# Side-chain swaps in an antibody Fv against a Lentibacter Lrp/AsnC protein

The target was an Lrp/AsnC ligand binding domain-containing protein from Lentibacter.

Target sequence: MSDCVFVQLRCKPGTTYKVAEALVMKELHSELYSTSGEWDLLLKVYVPKGEDIGKFINDQLLDVVDIERSLTTLTFKVF

Starting Fv, numbered sequentially along each chain: VH: EVQLVESGAEVKKPGSSVKVSCKASGGNFREDRITWVRQAPGQGLEWVGGFIIFFDRTNYAQKFQGRVTITADESTSTAYMELTSLTSEDTAVYYCARSSIHRLRKIDPWGQGTLVTVSS VL: DIQLTQSPSSLSASVGDRVTITCQASQDIIPFLNWYQQKPGKAPNLLIYDASSLQTGVPSRFRGSGSGTDFTFTISSLQPEDIATYYCQQALRYPLTFGQGTRLEIK

Modelled complex:
């Protein structure tokens, strides 16, 4: 069973749409939203079974410019 | 509720071109991906290509590269698929389908399909 | 390209039967598999996306499961209106690809 995580991204000011375009072209997300507050983007991401979650997410984001911070939230069971 | 309405059936000669339209209503067309899928008579489904409208990005299946052009007109909320150099192997029903850039993999709804018949 | 193989290619069953169709991907597609129902003369209709998420308005007798390369579609109690061809489709990456279809008929 693949793992489901949520990733929040803070983007360099003025770059949120360019970051969103890069993510859409990678199709990393199952869901992608722009958000208000401290974070600019919210992703729902499925990680392949057996992968190190932190490594997988970091590797996928490595080539996406203008991401200032990321926060990955692990999930347990879906109700 | 998003709805997709395609243009009417077409009969074409080999070597000619066809342009199928797909008009969207009830949603936010700019934030959609329009995907084109065809189905030859009695056969399965074959992806032709897609167009992510917000970012002006297209992708085509390799077998159609060079013969297909997918475009959109945001002012009329209409996507188009043009296929050139038609052969009898292009006889199929051509469907448009939509997904939101927020959930690209959830492909719903589909248009009613456009039958394109290529015969001499 | 990612190939999808459905089993069986055709199936006859009685009303009330549990129906199971499988889809095997040539490489790991995580949960990014969709299931469609297509009735004669109609467009495909999305039933399930991301392996197990039921599309709005789809009856709960339809269920999907699996991840990686092995996926299962189940109708818990077959109804007369479920007569159709069923397709799996991978949505991990381009080119998007479909299984060959499973024709479901009533005995």
């Amino acid at each position: 069973m693949s793992d489901c995580v949520f990733v929040q991204l803070r983007c360099k000011p003025g770059t949120t749409y360019k970051v969103a375009e890069a993510l859409v072209m990678k199709e990393l997300h199952s869901e992608l939203y722009s958000t208000s507050g401290e974070w600019d983007l919210l992703l729902k991401v499925y990680v392949p079974k057996g992968e190190d979650i932190g490594k997988f997410i970091n590797d996928q984001l490595l080539d996406v410019v203008d991401i200032e911070r990321s926060l990955t939230t692990l999930t347990f069971k879906v109700f | 509720e998003v709805q997709l309405v395609e243009s009417g059936a077409e009969v074409k000669k080999p070597g000619s071109s066809v342009k199928v339209s797909c008009k969207a209503s009830g949603g936010n067309f700019r934030e959609d991906r329009i995907t084109w899928v065809r189905q030859a008579p009695g056969q399965g489904l074959e992806w032709v290509g897609g167009f992510i409208i917000f970012f002006d990005r297209t992708n085509y299946a390799q077998k159609f590269q060079g013969r297909v052009t997918i475009t959109a007109d945001e002012s009329t909320s209409t996507a188009y698929m043009e296929l050139t150099s038609l052969t009898s192997e292009d006889t199929a029903v051509y469907y448009c389908a939509r997904s939101s850039i927020h959930r690209l993999r959830k492909i719903d709804p589909w248009g009613q399909g456009t039958l394109v018949t290529v015969s001499s | 390209d990612i190939q999808l193989t459905q089993s069986p290619s055709s199936l006859s069953a009685s009303v009330g039967d549990r129906v199971t169709i499988t889809c095997q991907a040539s490489q790991d597609i995580i949960p990014f598999l969709n299931w469609y129902q297509q009735k004669p003369g109609k467009a495909p209709n999305l039933l399930i996306y991301d392996a197990s998420s039921l599309q709005t308005g789809v009856p709960s007798r339809f269920r999907g499961s699996g991840s990686g390369t092995d996926f299962t579609f189940t109708i818990s109690s077959l109804q007369p209106e479920d007569i159709a061809t069923y397709y799996c489709q991978q949505a991990l990456r381009y080119p998007l690809t479909f299984g060959q279809g499973t024709r479901l008929e009533i005995k």

All structures and effects on binding were computed, not measured.

## The CDR loops around target E27 and E31

When heavy-chain R105->Y was introduced into the starting design in round 1, predicted binding was greatly weakened. This CDR-H3 arginine had lain against target E27, forming a salt bridge with it and hydrogen bonds to the backbone of target E27 and H29. The tyrosine variant could not be placed on the target reliably, so loss of the positive charge was only a plausible cause. The starting design remained the incumbent.

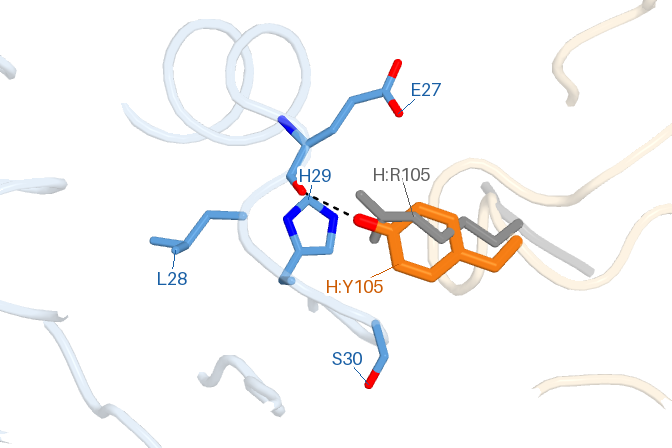
Heavy-chain R105->Y beside target E27, L28, H29 and S30, with the old side chain in gray, the new one in orange and target residues in blue. The close-ups each come from a single predicted structure, whose polar contacts are dashed; a bond that most other predictions lack is treated as absent in the text.

Round 2 introduced heavy-chain D56->G + light-chain P31->I + light-chain L96->Y, and the result was an improvement in predicted binding. In CDR-L3, the tyrosine rested against target E27 and hydrogen-bonded to it, whereas leucine had made no lasting contact. Light-chain residue 31 met target Y46 before and after, and heavy-chain residue 56 had no stable partner in either form. The new hydrogen bond offered a likely explanation, although no swap was isolated. All three were carried forward.

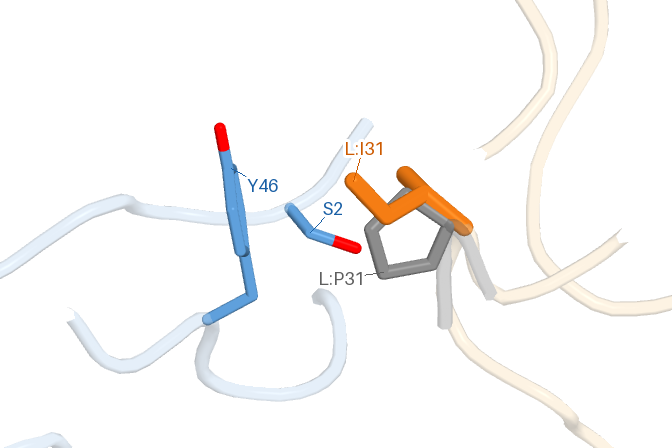
Light-chain P31->I with target S2 and Y46.

Introducing heavy-chain R103->H in round 3 lowered predicted affinity, and the swap was dropped. The CDR-H3 arginine had lain along target E31 and formed a salt bridge with it, while histidine only grazed target S30 and E31. The backbone hydrogen bond from heavy-chain I101 to target H29 also disappeared. Shorter and mostly neutral, histidine was probably a poorer partner for the glutamate.

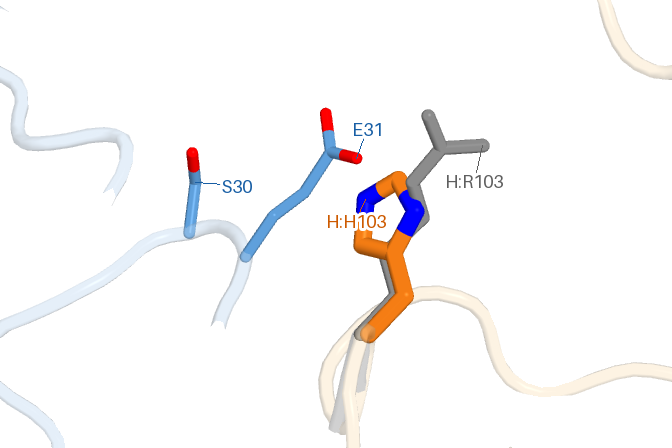
Heavy-chain R103->H with target S30 and E31.

When heavy-chain R105->Y + light-chain F32->Y + light-chain Y94->R entered the incumbent in round 4, modelled binding was weakened. Heavy-chain Y105 lay against target E27 and S30 and kept the hydrogen bond to the E27 backbone, but lost that to the H29 backbone. Light-chain Y32 added a hydrogen bond to the backbone of target L28, light-chain R94 replaced ring contact with a salt bridge to target E27, and heavy-chain L104 reached target V24. These additions evidently did not offset the cost, perhaps that of a bulky neutral ring at heavy-chain 105. The set was discarded.

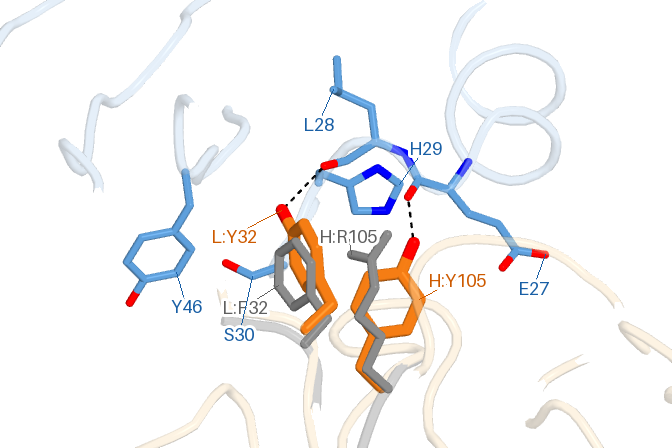
Heavy-chain R105->Y and light-chain F32->Y with target E27, L28, H29, S30 and Y46.

Round 5 tested heavy-chain R105->K, which brought an improvement in predicted binding and was retained. Lysine kept the hydrogen bond to the backbone of target E27 but gave up arginine's packing there and its bond to the target H29 backbone. Heavy-chain I101 also lost its bond to H29. The contacts therefore did not explain the gain, though a slimmer side chain that stayed positive may have fitted more easily beside the acidic residue.

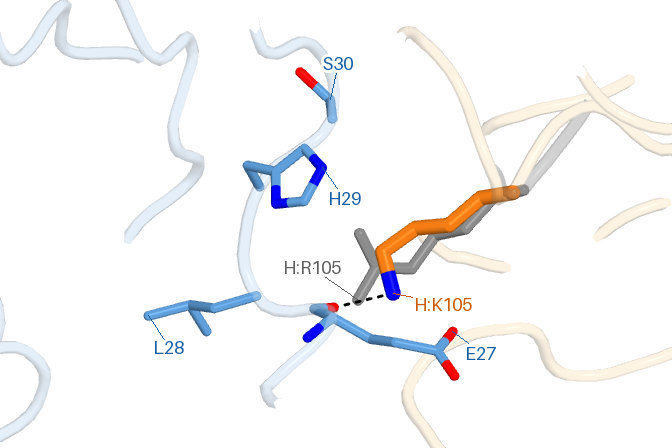
Heavy-chain R105->K with target E27, L28, H29 and S30.

## The target helix and the adjoining loop

Introducing heavy-chain F55->H + R57->V + R103->F in round 6 sharply lowered predicted affinity. In CDR-H2, F55 had covered A20, E21 and V24 on the target helix, whereas histidine met only M25. Valine kept the contact of heavy-chain R57 with target M25 but could not form its salt bridge to E21, and heavy-chain F54 shifted from target Y17 to E21. Heavy-chain F103 lay against target E31 and Y33, while heavy-chain H102 lost Y33. A poorer fit to the helix probably contributed, but the effects could not be separated. None of the swaps was kept.

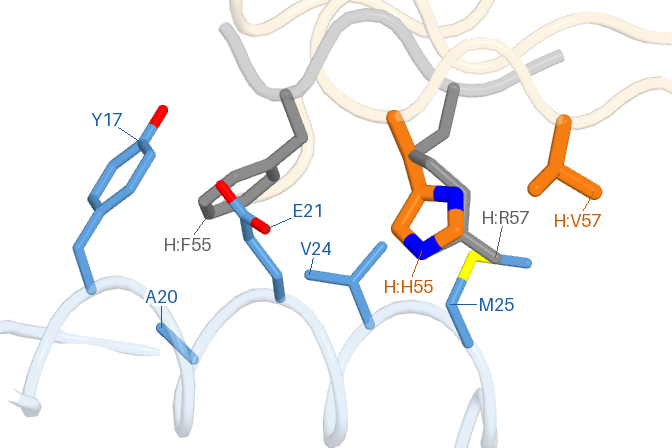
Heavy-chain F55->H and R57->V with target Y17, A20, E21, V24 and M25.

When light-chain Y94->T was placed in the incumbent in round 7, predicted binding improved. The CDR-L3 tyrosine had leaned on target E27, whereas threonine hydrogen-bonded to that residue through its own backbone. The bond from heavy-chain I101 to target H29 also returned. Removing the large ring may have let the loop's main chain approach the glutamate. This variant became the incumbent.

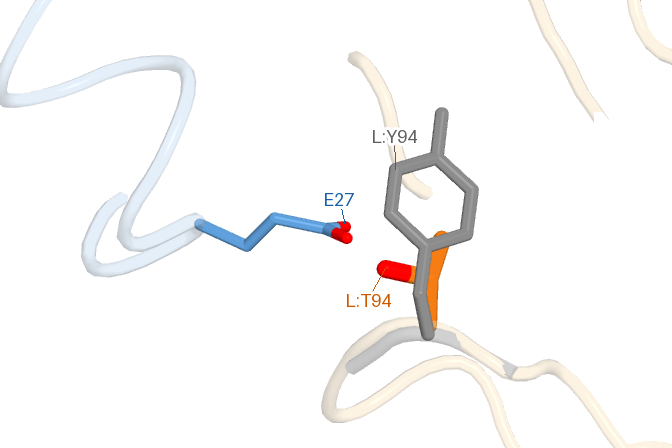
Light-chain Y94->T with target E27.

Round 8 combined heavy-chain F54->G + heavy-chain I101->D + light-chain F32->W, and a steep decline in predicted binding followed. Glycine removed the ring that had met target Y17. Aspartate lost the backbone hydrogen bond to target H29 and only skimmed V24 and H29. Tryptophan preserved the contacts with target S30 and Y46, and heavy-chain L104 gained one with target E27. Lost aromatic packing and a negative charge near an acidic surface were both plausible causes. The incumbent stood.

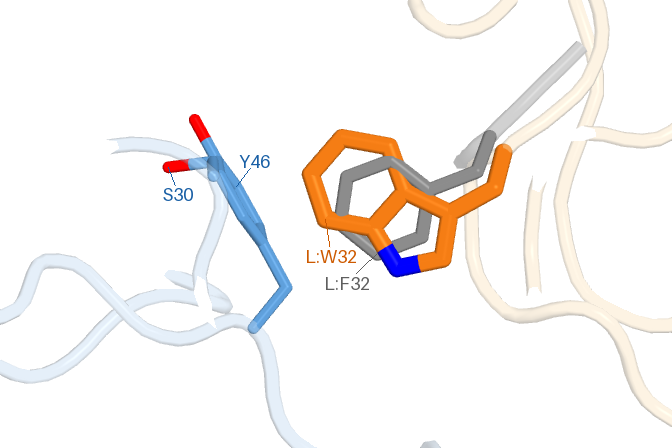
Light-chain F32->W with target S30 and Y46.

Introducing heavy-chain F55->V alone in round 9 lowered computed affinity, and the swap was rejected. Valine touched target E21 and M25 but left A20 and V24, which the ring had covered. Heavy-chain R57 lost its packing and salt bridge with target E21, and light-chain T94 lost its backbone bond to target E27. New contacts from heavy-chain F54 to target E21 and heavy-chain L104 to target E27 did not compensate. Together with round 6, this suggested that the helix favored a large nonpolar ring here.

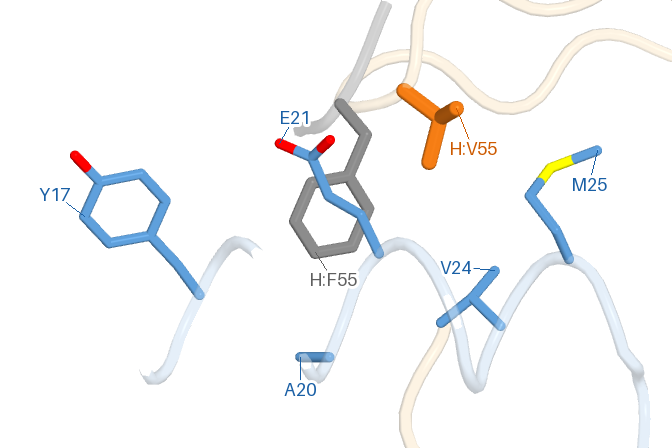
Heavy-chain F55->V with target Y17, A20, E21, V24 and M25.

## CDR-L1 and target Y46

When light-chain I30->F was introduced in round 10, predicted binding was greatly weakened. Isoleucine had sat against target Y46 and P48. Phenylalanine kept P48 but exchanged Y46 for target F56. The ring was probably too large for the site beside Y46, so hydrophobic character alone did not appear sufficient. Isoleucine was retained.

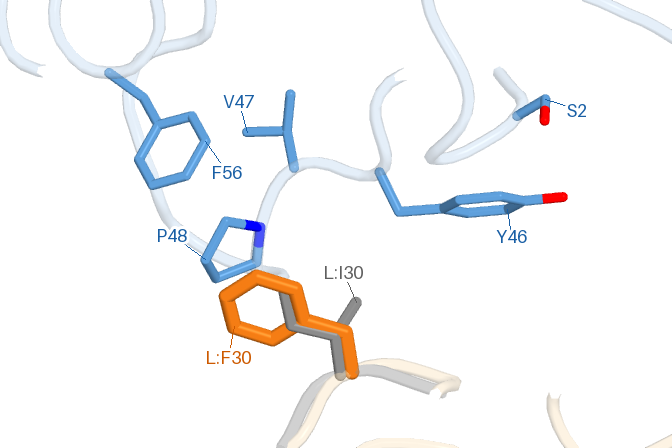
Light-chain I30->F with target S2, Y46, V47, P48 and F56.

Round 11 introduced light-chain F32->V, and the outcome was a decline in modelled binding. Phenylalanine had spanned target S30 and Y46, while valine scarcely reached Y46, and light-chain T94 lost its backbone bond to target E27. Contacts appeared between light-chain I30 and target V47, light-chain I31 and target D3, and heavy-chain L104 and target H29. They apparently could not replace the reach of an aromatic ring, and the swap was dropped.

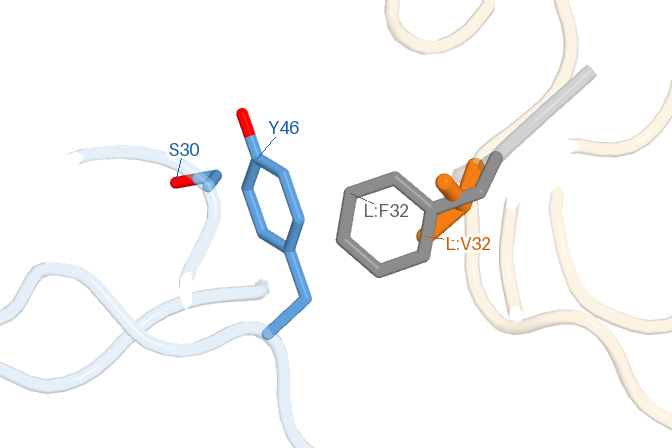
Light-chain F32->V with target S30 and Y46.

## CDR-L3, CDR-H3 and neighboring loops

Introducing heavy-chain F54->L + light-chain L92->Y + light-chain T94->S in round 12 kept predicted affinity about level. Leucine still met target Y17, suggesting that this contact did not require a ring. Light-chain residue 92 remained at the fringe of target E27, while serine kept the backbone bond to E27 and added a side-chain hydrogen bond. Heavy-chain L104 lost contact with target V24. Offsetting effects could not be excluded, and the incumbent was unchanged.

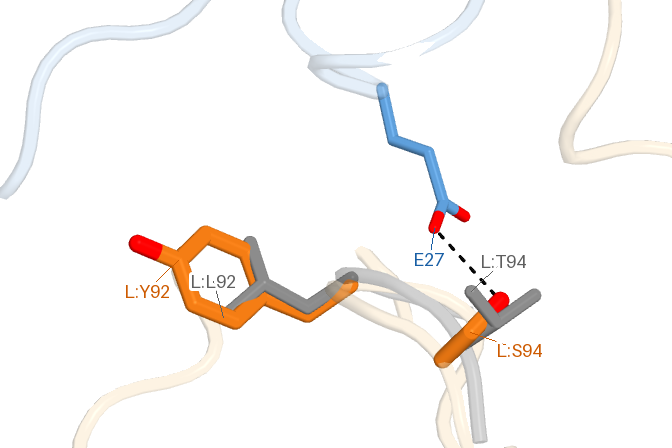
Light-chain T94->S and L92->Y with target E27.

When heavy-chain I101->T + light-chain D28->S + light-chain T94->N were introduced in round 13, predicted binding was weakened. Heavy-chain T101 preserved the backbone bond to target H29, and light-chain S28 lost only a glancing contact with target P48. Asparagine hydrogen-bonded to target E27 through its side chain instead of its backbone. That exchange, or the reduced nonpolar surface at heavy-chain 101, may have mattered, but the contacts did not settle the cause. The set was discarded.

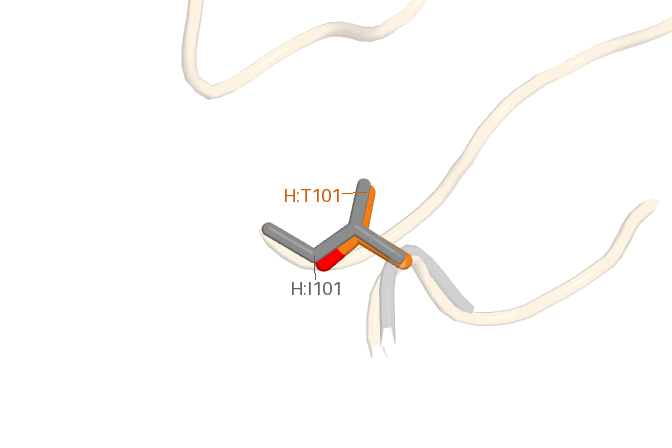
Heavy-chain I101->T, with no target residue near enough to be drawn.

Round 14 tested heavy-chain N28->D + heavy-chain R103->H + light-chain Y96->L, which produced a decline in predicted binding and was not retained. Heavy-chain residue 28 had no stable contact in either form, and histidine still lay against target E31. Restoring leucine at light-chain 96 removed the hydrogen bond and packing with target E27. Heavy-chain I101 and L104 lost target H29 and V24, respectively, although hydrogen bonds formed from heavy-chain H102 to the target L32 backbone and from light-chain T94 to target E27. The result agreed with rounds 2 and 3 without singling out a swap.

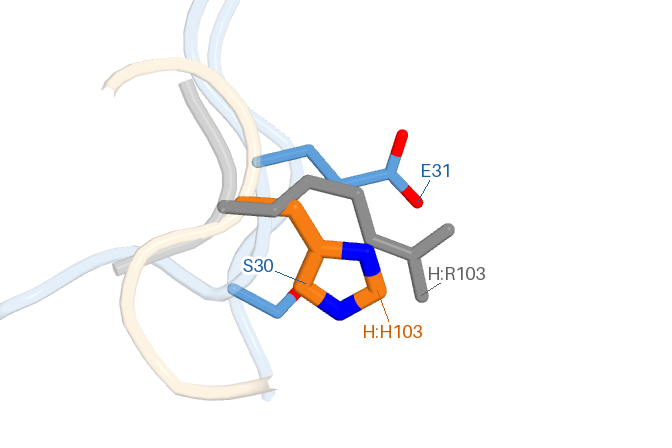
Heavy-chain R103->H with target S30 and E31.

Introducing heavy-chain R33->I + heavy-chain L104->P + light-chain F32->Y in round 15 raised predicted affinity. Tyrosine kept the ring against target S30 and Y46 and added a hydrogen bond to the Y46 backbone. Proline met target H29, whereas leucine had met V24, and may have stiffened CDR-H3. Isoleucine gave up the CDR-H1 salt bridge to target E27. Light-chain Y96 also lost its hydrogen bond to E27, while light-chain T94 gained packing and a hydrogen bond there. Heavy-chain R57 lost its packing with target E21, and heavy-chain I101 its bond to target H29. The gain belonged to the combination, which became the incumbent.

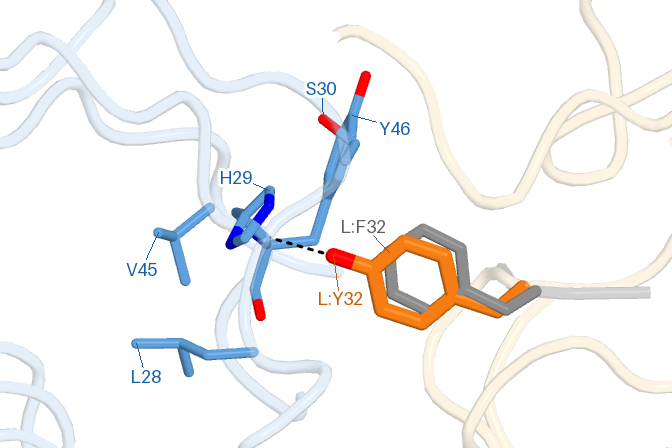
Light-chain F32->Y with target L28, H29, S30, V45 and Y46.

## The light-chain rim and the target strands

When light-chain L92->D was introduced in round 16, predicted binding was essentially unchanged. Both side chains only brushed target E27, which probably explained why even a negative charge was tolerated at this CDR-L3 position. The swap was not adopted.

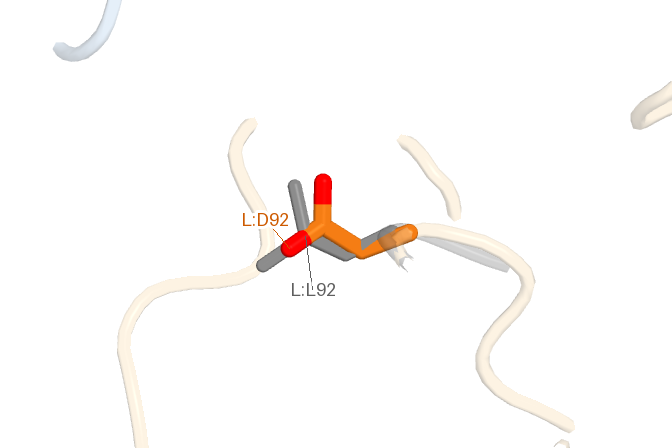
Light-chain L92->D, with no target residue close enough to be shown.

Round 17 combined heavy-chain R103->G + light-chain I31->R + light-chain Y32->F, and the result was a large decline in predicted binding. Glycine forfeited the packing and salt bridge with target E31, and heavy-chain P104 shifted from target H29 to E31. Phenylalanine touched target H29, S30 and Y46 but lacked the hydroxyl for the Y46 backbone bond, and light-chain T94 no longer rested on target E27. Light-chain R31 kept target Y46 and gained a salt bridge to target D3, while light-chain D50 also engaged Y46. The losses at E31 and the Y46 backbone probably outweighed these additions. The incumbent stood.

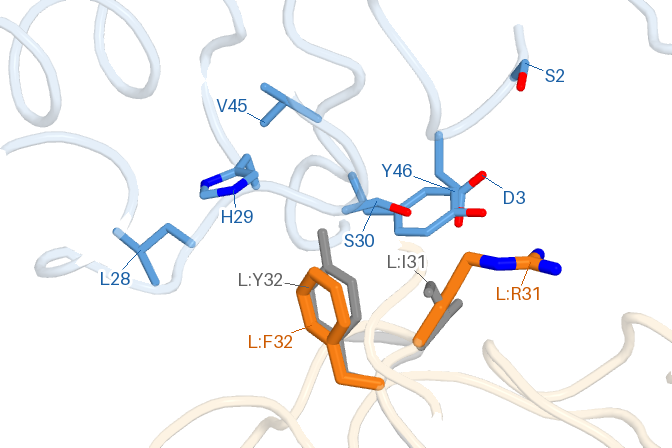
Light-chain Y32->F and I31->R with target residues including D3, H29, S30 and Y46.

Introducing light-chain R93->I in round 18 left predicted affinity about the same, and the swap was not kept. Neither residue made more than marginal contact with target E27. The arginine had formed no salt bridge there, so its charge appeared dispensable.

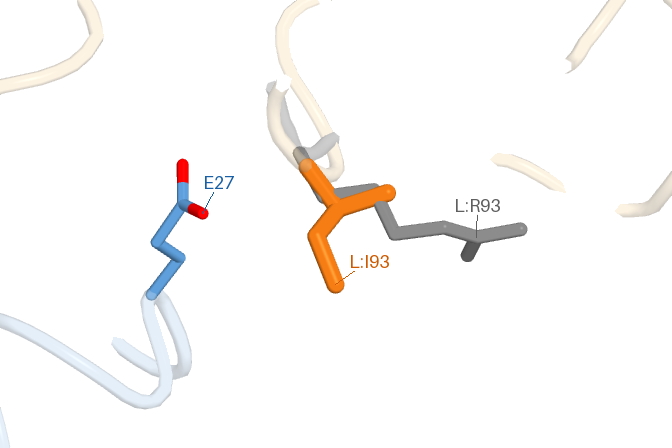
Light-chain R93->I with target E27.

## The interface as a whole

The best design was the incumbent from round 15, which was predicted to bind far better than the start and had a confidently modelled interface. It carried heavy-chain R33->I + D56->G + L104->P + R105->K and light-chain P31->I + F32->Y + Y94->T + L96->Y.

Final Fv: VH: EVQLVESGAEVKKPGSSVKVSCKASGGNFREDIITWVRQAPGQGLEWVGGFIIFFGRTNYAQKFQGRVTITADESTSTAYMELTSLTSEDTAVYYCARSSIHRPKKIDPWGQGTLVTVSS VL: DIQLTQSPSSLSASVGDRVTITCQASQDIIIYLNWYQQKPGKAPNLLIYDASSLQTGVPSRFRGSGSGTDFTFTISSLQPEDIATYYCQQALRTPYTFGQGTRLEIK

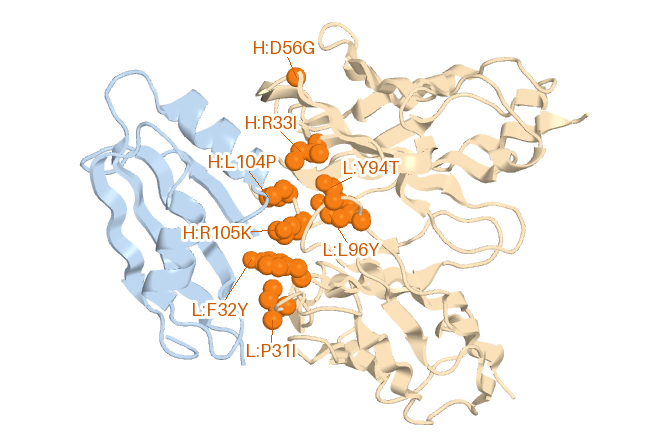
The whole final complex, with the target in pale blue, the binder in pale orange and side chains that differ from the start as orange spheres.

The predictions favored nonpolar packing on the target helix and around target Y46, with polar contacts along target E27 to L32. On the helix, they favored heavy-chain F55 over target A20, E21 and V24, supported by heavy-chain I52 on V24, heavy-chain R57 paired with E21, and phenylalanine or leucine at heavy-chain 54 against Y17. Around target Y46, they favored isoleucine at light-chain 30 and an aromatic ring at light-chain 32, where the best design's tyrosine also bonded to the target backbone.

In the polar region, the preferred residues were arginine at heavy-chain 103 for target E31, lysine at heavy-chain 105 for the target E27 backbone, and a small hydroxyl residue at light-chain 94. Heavy-chain H102, which was never varied, paired its backbone with that of target L32. Light-chain 92 and 93 tolerated the swaps tried.

Single swaps argued against tyrosine at heavy-chain 105, histidine at heavy-chain 103, phenylalanine at light-chain 30, and valine at heavy-chain 55 or light-chain 32. Glycine at heavy-chain 54 or 103 and aspartate at heavy-chain 101 also appeared unfavorable in the predictions, although these were tested only in combination.